A minibinder for an aminopeptidase, one substitution at a time

An isoleucine in a loop of the target, with a phenylalanine beside it in the adjoining helix, formed the hydrophobic centre of this binding site. Around the pair lay glutamines, an aspartate and lysines. The target was an aminopeptidase from the FCB group of bacteria, possibly just one domain of the enzyme, and the binder was an 83-residue helical miniprotein. All structures and binding outcomes here were computed, and none was measured.

Target sequence: MALALAVRDYGSDSEILRKQLVRIKNEDRKKRMEFLIPALSADVKIRDAFFTSLKEEKNRSKEAWVVAALAYLHHPLRAESSGKYLPESLNLLAEIQQTGDIFFPYSWLQATFGAYQSPTAARTVRAFITKNPTYNPKLRAKILQASDDLFRAEKLVQQQAVLGKKS

Starting binder sequence: SFHVFDVKNLNEEEVERIISELRRMIKEFMRGGLDERDKREILRELEELIRAVRELRRRHGNSEIYRAFEELAERMYRHLRDW

Folding the sequences together gives this model.
């Protein structure tokens, strides 16, 4: 409840989250919520600092928490302000593959791109692929797999434009 | 180096240990430290593990822990196969 409200930017979302944090008695759940709070902030500078912190391996050790935080960061209600993280998330992917669990590159990509259907997100992926022609082909395949919905949505929009011209 | 499985001698702790070791080997392959022959051997061991865990599930009344192990091993297999 509190996390969903914070994503919607209902006034002082930090106050709602602080009240929930005080109520949590389980230490692991409390640490998890403390980790997620910056990703949910209405203040873009705080979200920027949170994302930047993920460039350090030590801040990625709780991979399930990172995945959850990315899902909130890229929530559809935040997509316009969070699109700038997409190129950086692709830049980090090689390090994610080298340092994380075997499934983390997949989870990282799904949490980053899974909610996007925008032309801007599709352009970001294409720009990355074009700019990196010698990129690890296994990771490139994972990027394309995670972007399948973006490219499918683009194709449907183009088909609607063609059909609109004929009718 | 690679494991040989006998279902009669496997328990929850031993299955977890084998999964952990195979996971480490998959990570090494993804980093370029192992070759395609190693990949094929890891896939073969995952197939054997999956069969052994399925038998353990039958023996232990379709235990939830062995179901979770089977699902994880199958996910590891598909991940490596496609890498």
């Amino acid at each position: 409840m509190a996390l969903a409200l914070a994503v919607r930017d209902y006034g002082s979302d930090s106050e709602i989250l602080r009240k929930q944090l005080v109520r949590i008695k389980n230490e692991d759940r409390k640490k998890r919520m403390e980790f997620l709070i910056p990703a949910l902030s209405a203040d873009v500078k705080i979200r920027d600092a949170f994302f930047t912190s993920l460039k350090e391996e030590k801040n990625r050790s709780k991979e399930a928490w990172v995945v959850a935080a990315l899902a909130y960061l890229h929530h559809p209600l935040r997509a316009e302000s969070s699109g700038k993280y997409l190129p950086e998330s692709l830049n980090l992917l090689a390090e994610i593959q080298q340092t994380g669990d075997i499934f983390f590159p997949y989870s990282w990509l799904q949490a980053t791109f899974g909610a996007y259907q925008s032309p801007t997100a599709a352009r970001t992926v294409r720009a990355f692929i074009t700019k990196n022609p010698t990129y690890n082909p296994k990771l490139r395949a994972k990027i394309l797999q995670a972007s399948d919905d973006l490219f499918r949505a683009e194709k449907l929009v183009q088909q609607q434009a063609v059909l609109g011209k004929k009718s | 180096s690679f494991h040989v499985f006998d279902v009669k001698n496997l328990n929850e702790e031993e299955v977890e240990r084998i999964i952990s070791e195979l996971r480490r080997m998959i990570k090494e392959f993804m980093r370029g430290g192992l070759d395609e022959r190693d990949k094929r051997e890891i896939l073969r061991e995952l197939e054997e593990l999956i069969r052994a865990v399925r038998e353990l599930r039958r023996r232990h009344g379709n235990s939830e822990i062995y179901r979770a192990f089977e699902e994880l091993a199958e996910r590891m297999y598909r991940h490596l196969r496609d890498w």

In the starting model, the binder's first helix laid Arg23, Ile26, Lys27 and Met30 against the target's Ile102, while Arg31 reached the target's Gln98. The third helix brought Arg75, Met76 and His79 onto the target's Phe103, and the terminal Trp83 rested on the target's Gln97, Lys138 and Leu139. Each design was a single substitution in the running best, initially this starting binder.

The first design put tyrosine in place of Arg75 and was predicted to diminish binding greatly. The arginine had leaned on the target's Phe103 from the third helix, whereas the variant gave no dependable pose. A flexible arginine can settle alongside an aromatic ring and leave its charge in water, and a rigid tyrosine may have been unable to adapt. Arg75 stayed.

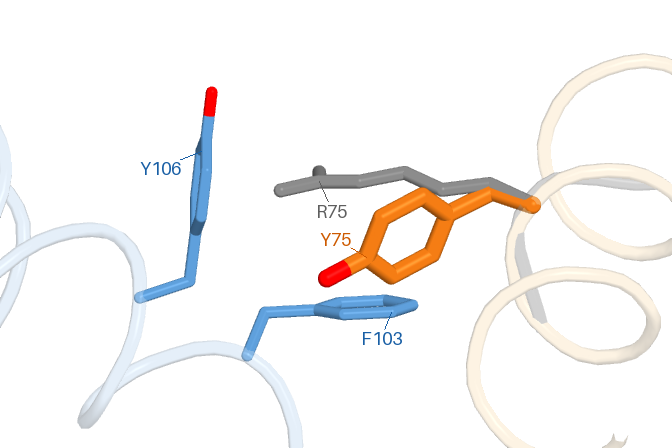
Tyrosine in place of Arg75, overlaid on the earlier pose near the target's Phe103 and Tyr106, with the old side chain gray, the new one orange and target residues blue. In every panel, a dashed line is a polar contact in that particular model; the discussion ignores those that don't recur across predictions.

Tyrosine in place of Trp83, in the binder's closing loop, was expected to hurt. The tyrosine kept the backbone hydrogen bond to the target's Lys138 and the packing against Gln97 and Lys138. It also added a hydrogen bond to Gln97 and touched Lys142, but it no longer reached Leu139. The binder shifted, and its Lys27 came off the target's Ile102. The new contacts apparently did not make up for the broader tryptophan ring, which was retained.

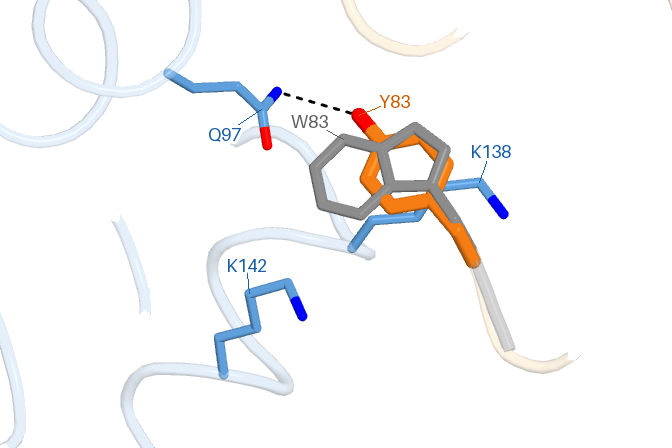
Tyrosine in place of Trp83 beside the target's Gln97, Lys138 and Lys142, with the old binder superposed on the new pose.

With methionine in place of Lys27, the result was a large predicted loss. This first-helix lysine had packed against the target's Ile102, and without it the binder could not be placed reliably. Methionine might seem a natural partner for isoleucine, but the neighbouring target loop also offers backbone carbonyls and Asp101, which probably suited a positively charged tip. The lysine was kept.

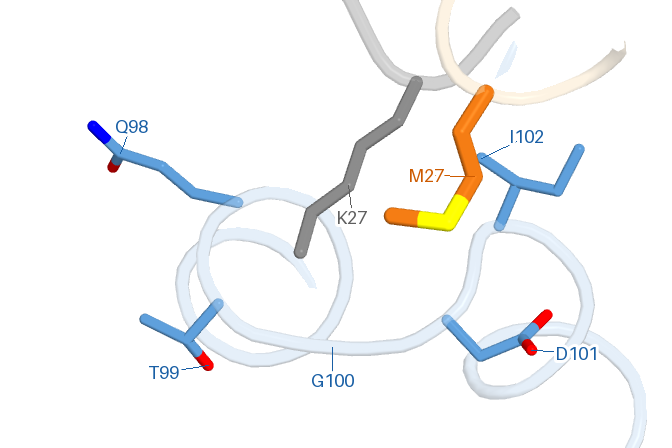
Methionine in place of Lys27, shown with the target stretch from Gln98 to Ile102.

The next design, tyrosine in place of Ile26, was expected to hurt badly. Ile26, on the first helix, had met the target's Ile102 in a simple hydrocarbon contact. The variant had no trustworthy pose, so any explanation was an inference, but a long ring with a polar tip may have fitted poorly where a compact side chain had sat. The substitution was dropped.

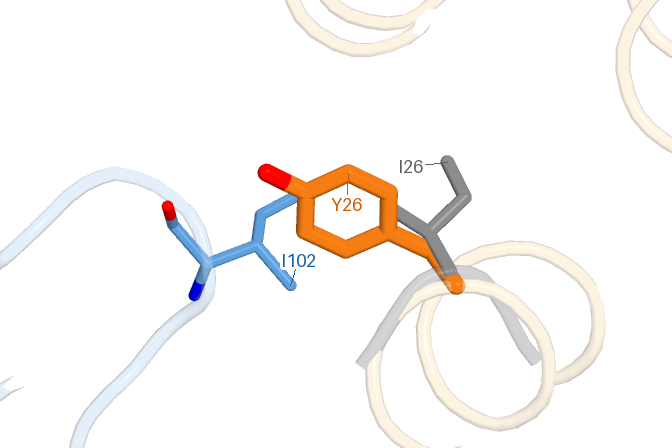
Tyrosine in place of Ile26, overlaid on the earlier pose next to the target's Ile102.

Glutamate in place of Leu72 was predicted to diminish binding sharply. The leucine, on the third helix, had only grazed the target's Phe103, yet the variant had no well-defined position on the target. So light a contact did not explain so large an effect. A negative charge may have been costly beside the ring, or may have disturbed the packing of the binder's own helices. Leu72 remained.

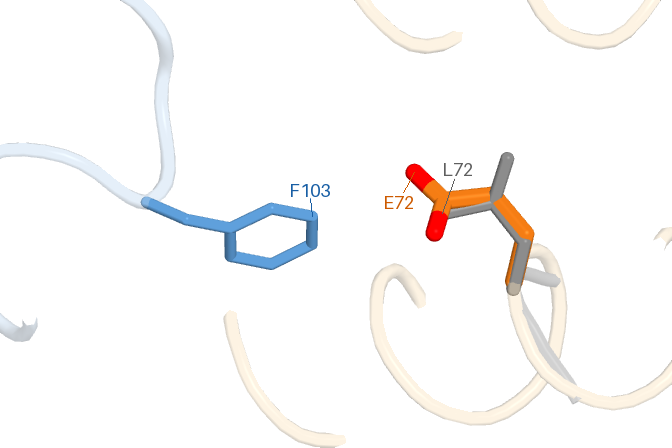
Glutamate in place of Leu72, overlaid on the earlier pose with the target's Phe103.

Asparagine in place of His79 brought a large predicted loss. From the third helix, the histidine had hydrogen-bonded to the backbone of the target's Ile102 and packed against both Ile102 and Phe103. No reliable complex emerged with asparagine. The small, neutral amide plausibly gave up the ring's packing without supplying anything in exchange, and it was not carried forward.

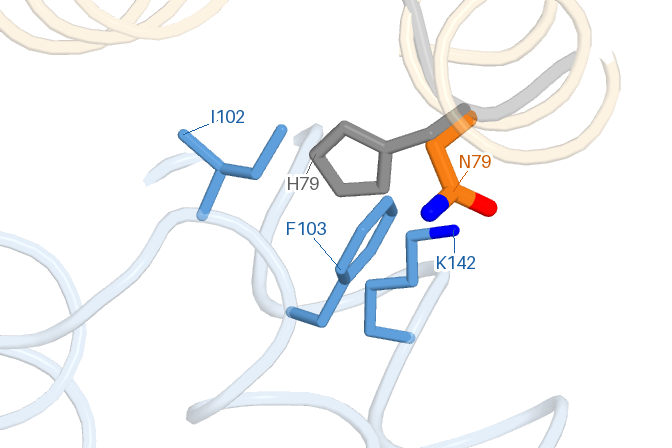
Asparagine in place of His79, overlaid on the earlier pose among the target's Ile102, Phe103 and Lys142.

Another design placed lysine in place of Ile26 and was expected to hurt severely. Where the isoleucine had rested on the target's Ile102, the lysine variant yielded no credible pose. Tyrosine and lysine are both longer than isoleucine and both end in polar groups, which suggested that this position needed something compact and nonpolar. The running best was unchanged.

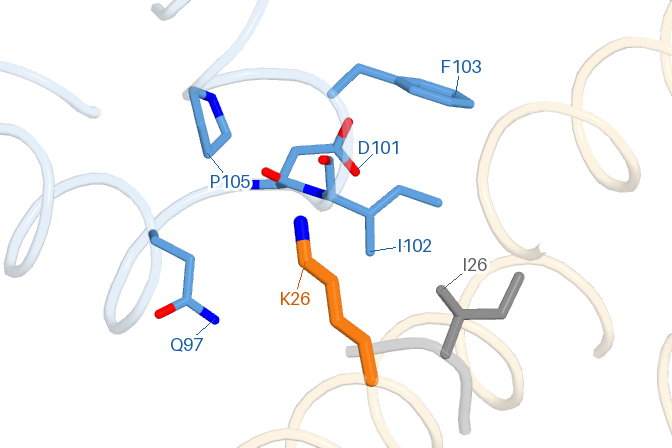
Lysine in place of Ile26, overlaid on the earlier pose with the target's Gln97, Asp101, Ile102, Phe103 and Pro105.

Arginine in place of Ser20 left predicted binding about the same. Neither side chain made lasting contact with the target from this part of the first helix. The added length and charge presumably had no partner within reach, and the serine stayed.

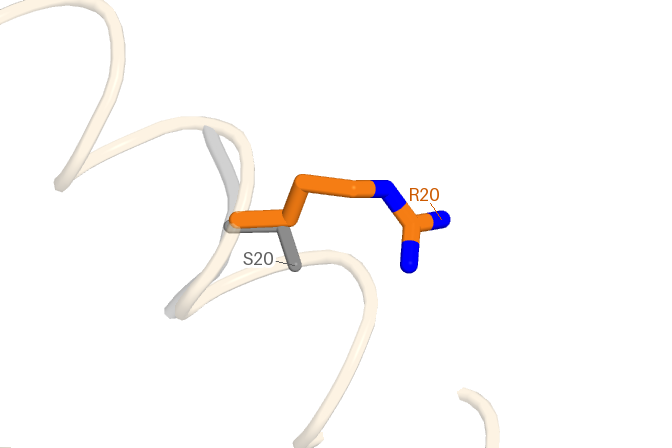
Arginine in place of Ser20, with no target residue near enough to be drawn.

Glutamate in place of His79 was predicted to boost binding. It gave up the histidine's hydrogen bond and packing with the target's Ile102, kept the contact with Phe103, and formed a salt bridge with Lys142. The comparison with asparagine was instructive: both removed the ring, but only glutamate offered a negative charge and the extra reach toward the lysine. That pairing probably outweighed what was lost, and this design became the running best.

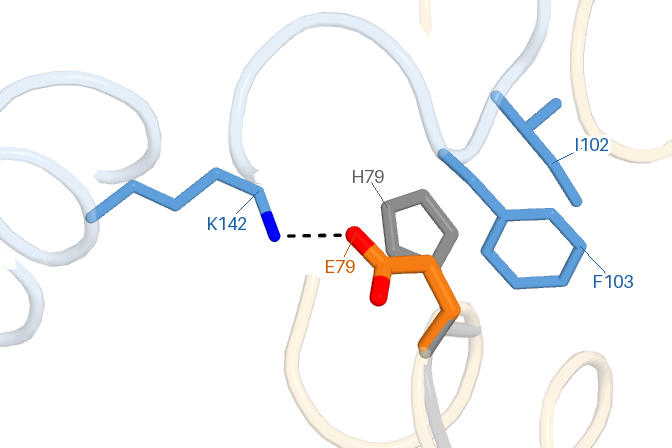
Glutamate in place of His79 with the target's Ile102, Phe103 and Lys142, the old binder superposed on the new pose.

On that background, asparagine in place of Arg31 gave a predicted gain. Like the arginine, it packed against the target's Gln98 from the first helix and hydrogen-bonded to that residue's backbone. The binder moved, and its Met30 lost a backbone hydrogen bond to the target's Gln97. These contacts did not account for the gain, although a shorter side chain may have made the same bond with less loss of freedom. The running best now carried both Asn31 and Glu79.

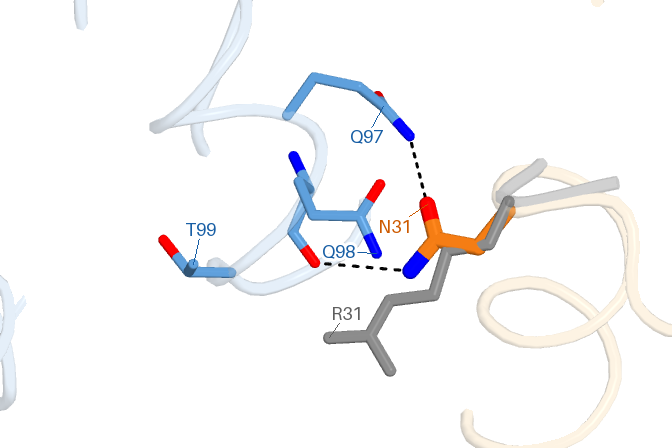
Asparagine in place of Arg31 beside the target's Gln97, Gln98 and Thr99.

A design with glutamate in place of Arg23 was expected to hurt. The first-helix arginine had formed a salt bridge with the target's Asp101 while lying against Ile102 and Phe103. Glutamate only brushed Ile102, and the pose changed. Losing both the ion pair and the packing was the likely cause, perhaps with some repulsion from the aspartate. The arginine was retained.

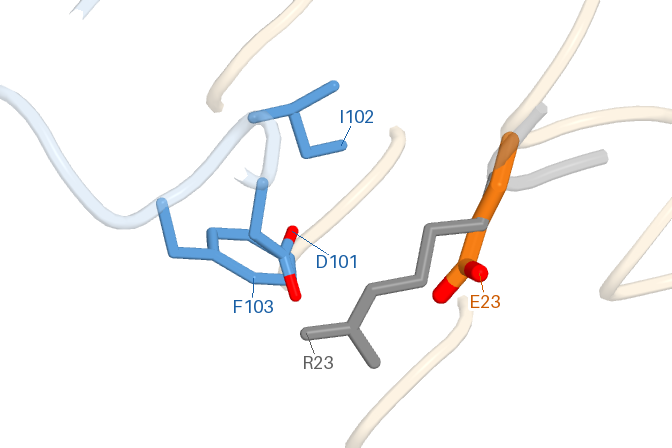
Glutamate in place of Arg23 near the target's Asp101, Ile102 and Phe103.

Threonine in place of Arg23 was predicted to diminish binding. It made only faint contact with the target's Asp101 and Ile102, no longer reached Phe103, and again the binder shifted. Since a neutral residue also lost ground, repulsion could not be the whole story at this position. Arginine's length and positive charge both seemed useful, and it stayed.

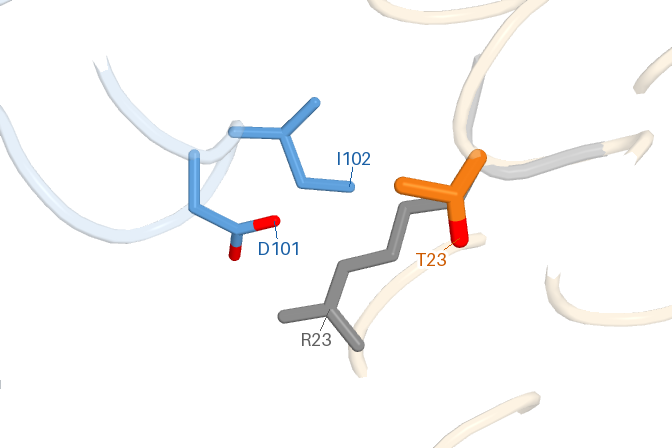
Threonine in place of Arg23 with the target's Asp101 and Ile102, the old binder superposed on the new pose.

Phenylalanine in place of Trp83 produced a large predicted loss. In the running best, the tryptophan spanned the target's Gln97, Lys138, Leu139 and Lys142. Phenylalanine held on to both lysines and the backbone hydrogen bond to Lys138, but let go of Gln97 and Leu139 as the pose moved. Both smaller rings had thus missed Leu139, suggesting that tryptophan's breadth mattered. Tyrosine's hold on Gln97 may have softened its loss, though it was tested in an earlier binder. Trp83 was kept.

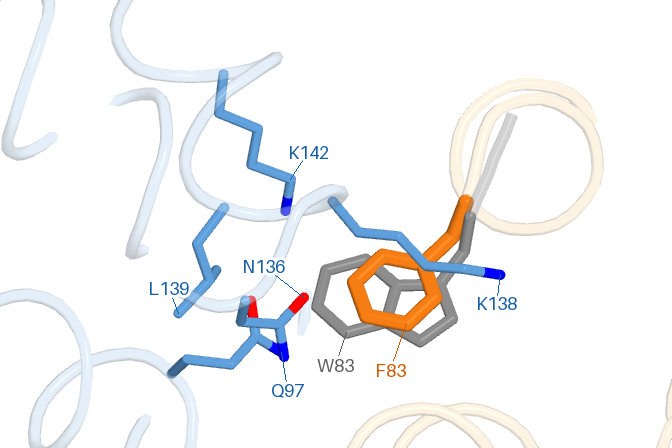
Phenylalanine in place of Trp83 among the target's Gln97, Asn136, Lys138, Leu139 and Lys142.

Isoleucine in place of Met76, on the third helix, was expected to hurt. Methionine had packed against the target's Phe103, and isoleucine touched both Phe103 and Ile102. Elsewhere in the binder, however, Arg23 lost its packing on Ile102 and Leu72 lost its packing on Phe103. The stiffer, branched side chain may have gained its contact at its neighbours' expense, and the methionine remained.

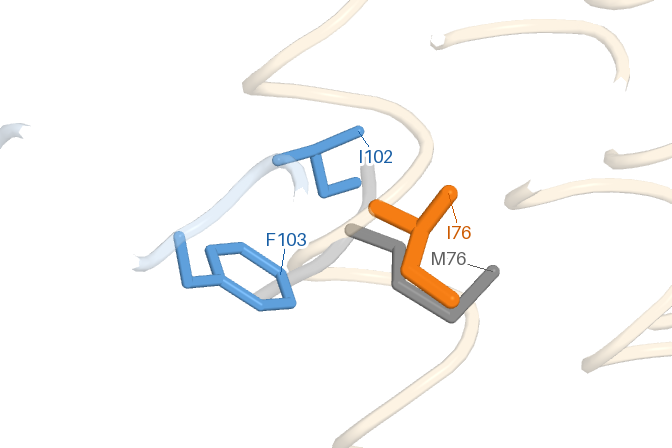
Isoleucine in place of Met76 next to the target's Ile102 and Phe103.

Phenylalanine in place of Arg75 was predicted to diminish binding greatly. The new ring still packed against the target's Phe103, but the binder sat differently. Together with the tyrosine result, this suggested that ring-to-ring contact was no substitute for arginine's flexibility or charge. The running best did not change.

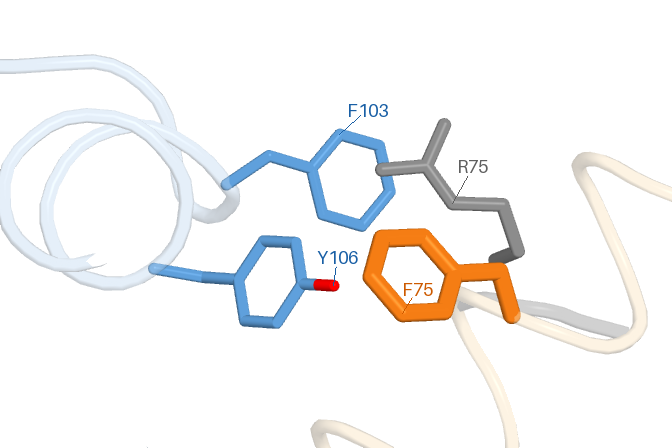
Phenylalanine in place of Arg75 with the target's Phe103 and Tyr106.

Tyrosine in place of Ile26, now in the binder carrying Asn31 and Glu79, gave a large predicted loss. The isoleucine had still rested on the target's Ile102, and the variant again lacked a dependable pose. The substitutions elsewhere had apparently made no room for a ring here, and Ile26 stayed.

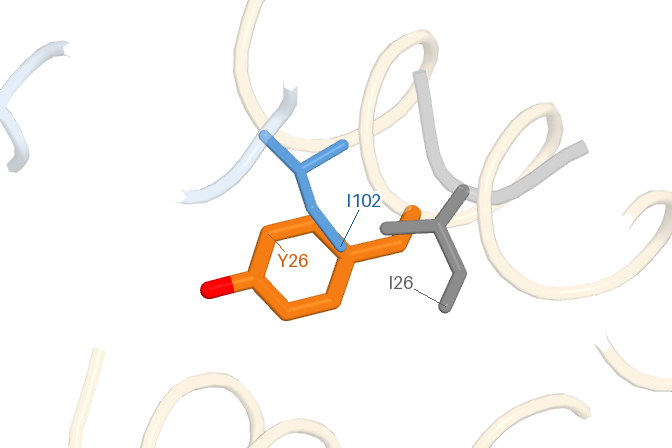
Tyrosine in place of Ile26, shown with the target's Ile102.

The best design overall had asparagine in place of Arg31 and glutamate in place of His79. It was predicted to bind far better than the starting binder, and its interface was modelled with confidence.

Final binder sequence: SFHVFDVKNLNEEEVERIISELRRMIKEFMNGGLDERDKREILRELEELIRAVRELRRRHGNSEIYRAFEELAERMYRELRDW

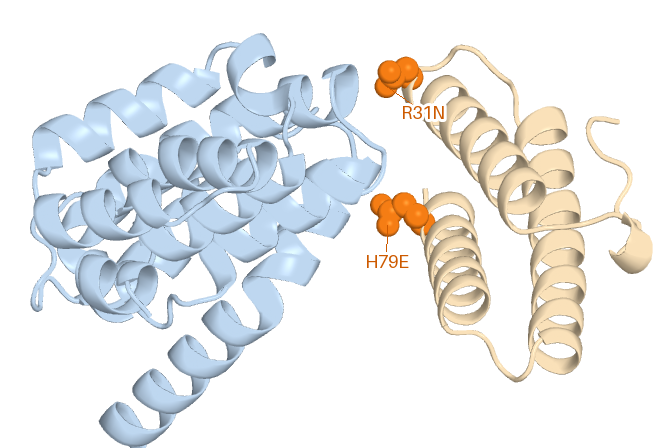
The whole final complex, with the target pale blue, the binder pale orange and the substituted side chains as orange spheres.

For this target, the predictions favored close packing around Ile102 and Phe103. The binder's Ile26 and Met30 covered the target's isoleucine, and Leu72, Met76 and Arg75 covered its phenylalanine. The preferred side chains were compact and nonpolar at 26, nonpolar at 72, and long and flexible at 75 and 76. At the rim, the models favored charges matched to the target: Arg23 for Asp101, Glu79 for Lys142, and Lys27, which in the final model hydrogen-bonded to the backbone of Gln97 and Gly100. A short amide at 31 suited the target's Gln98, and tryptophan at 83 covered the patch around Leu139 better than smaller rings.

The predictions argued against tyrosine or lysine at 26, aromatic rings at 75, a negative charge at 72, branching at 76, a short neutral amide at 79, and removing the positive charge at 23 or 27. They offered no reward for a new charge at 20, away from the target, or for a new contact that came at the cost of those around it.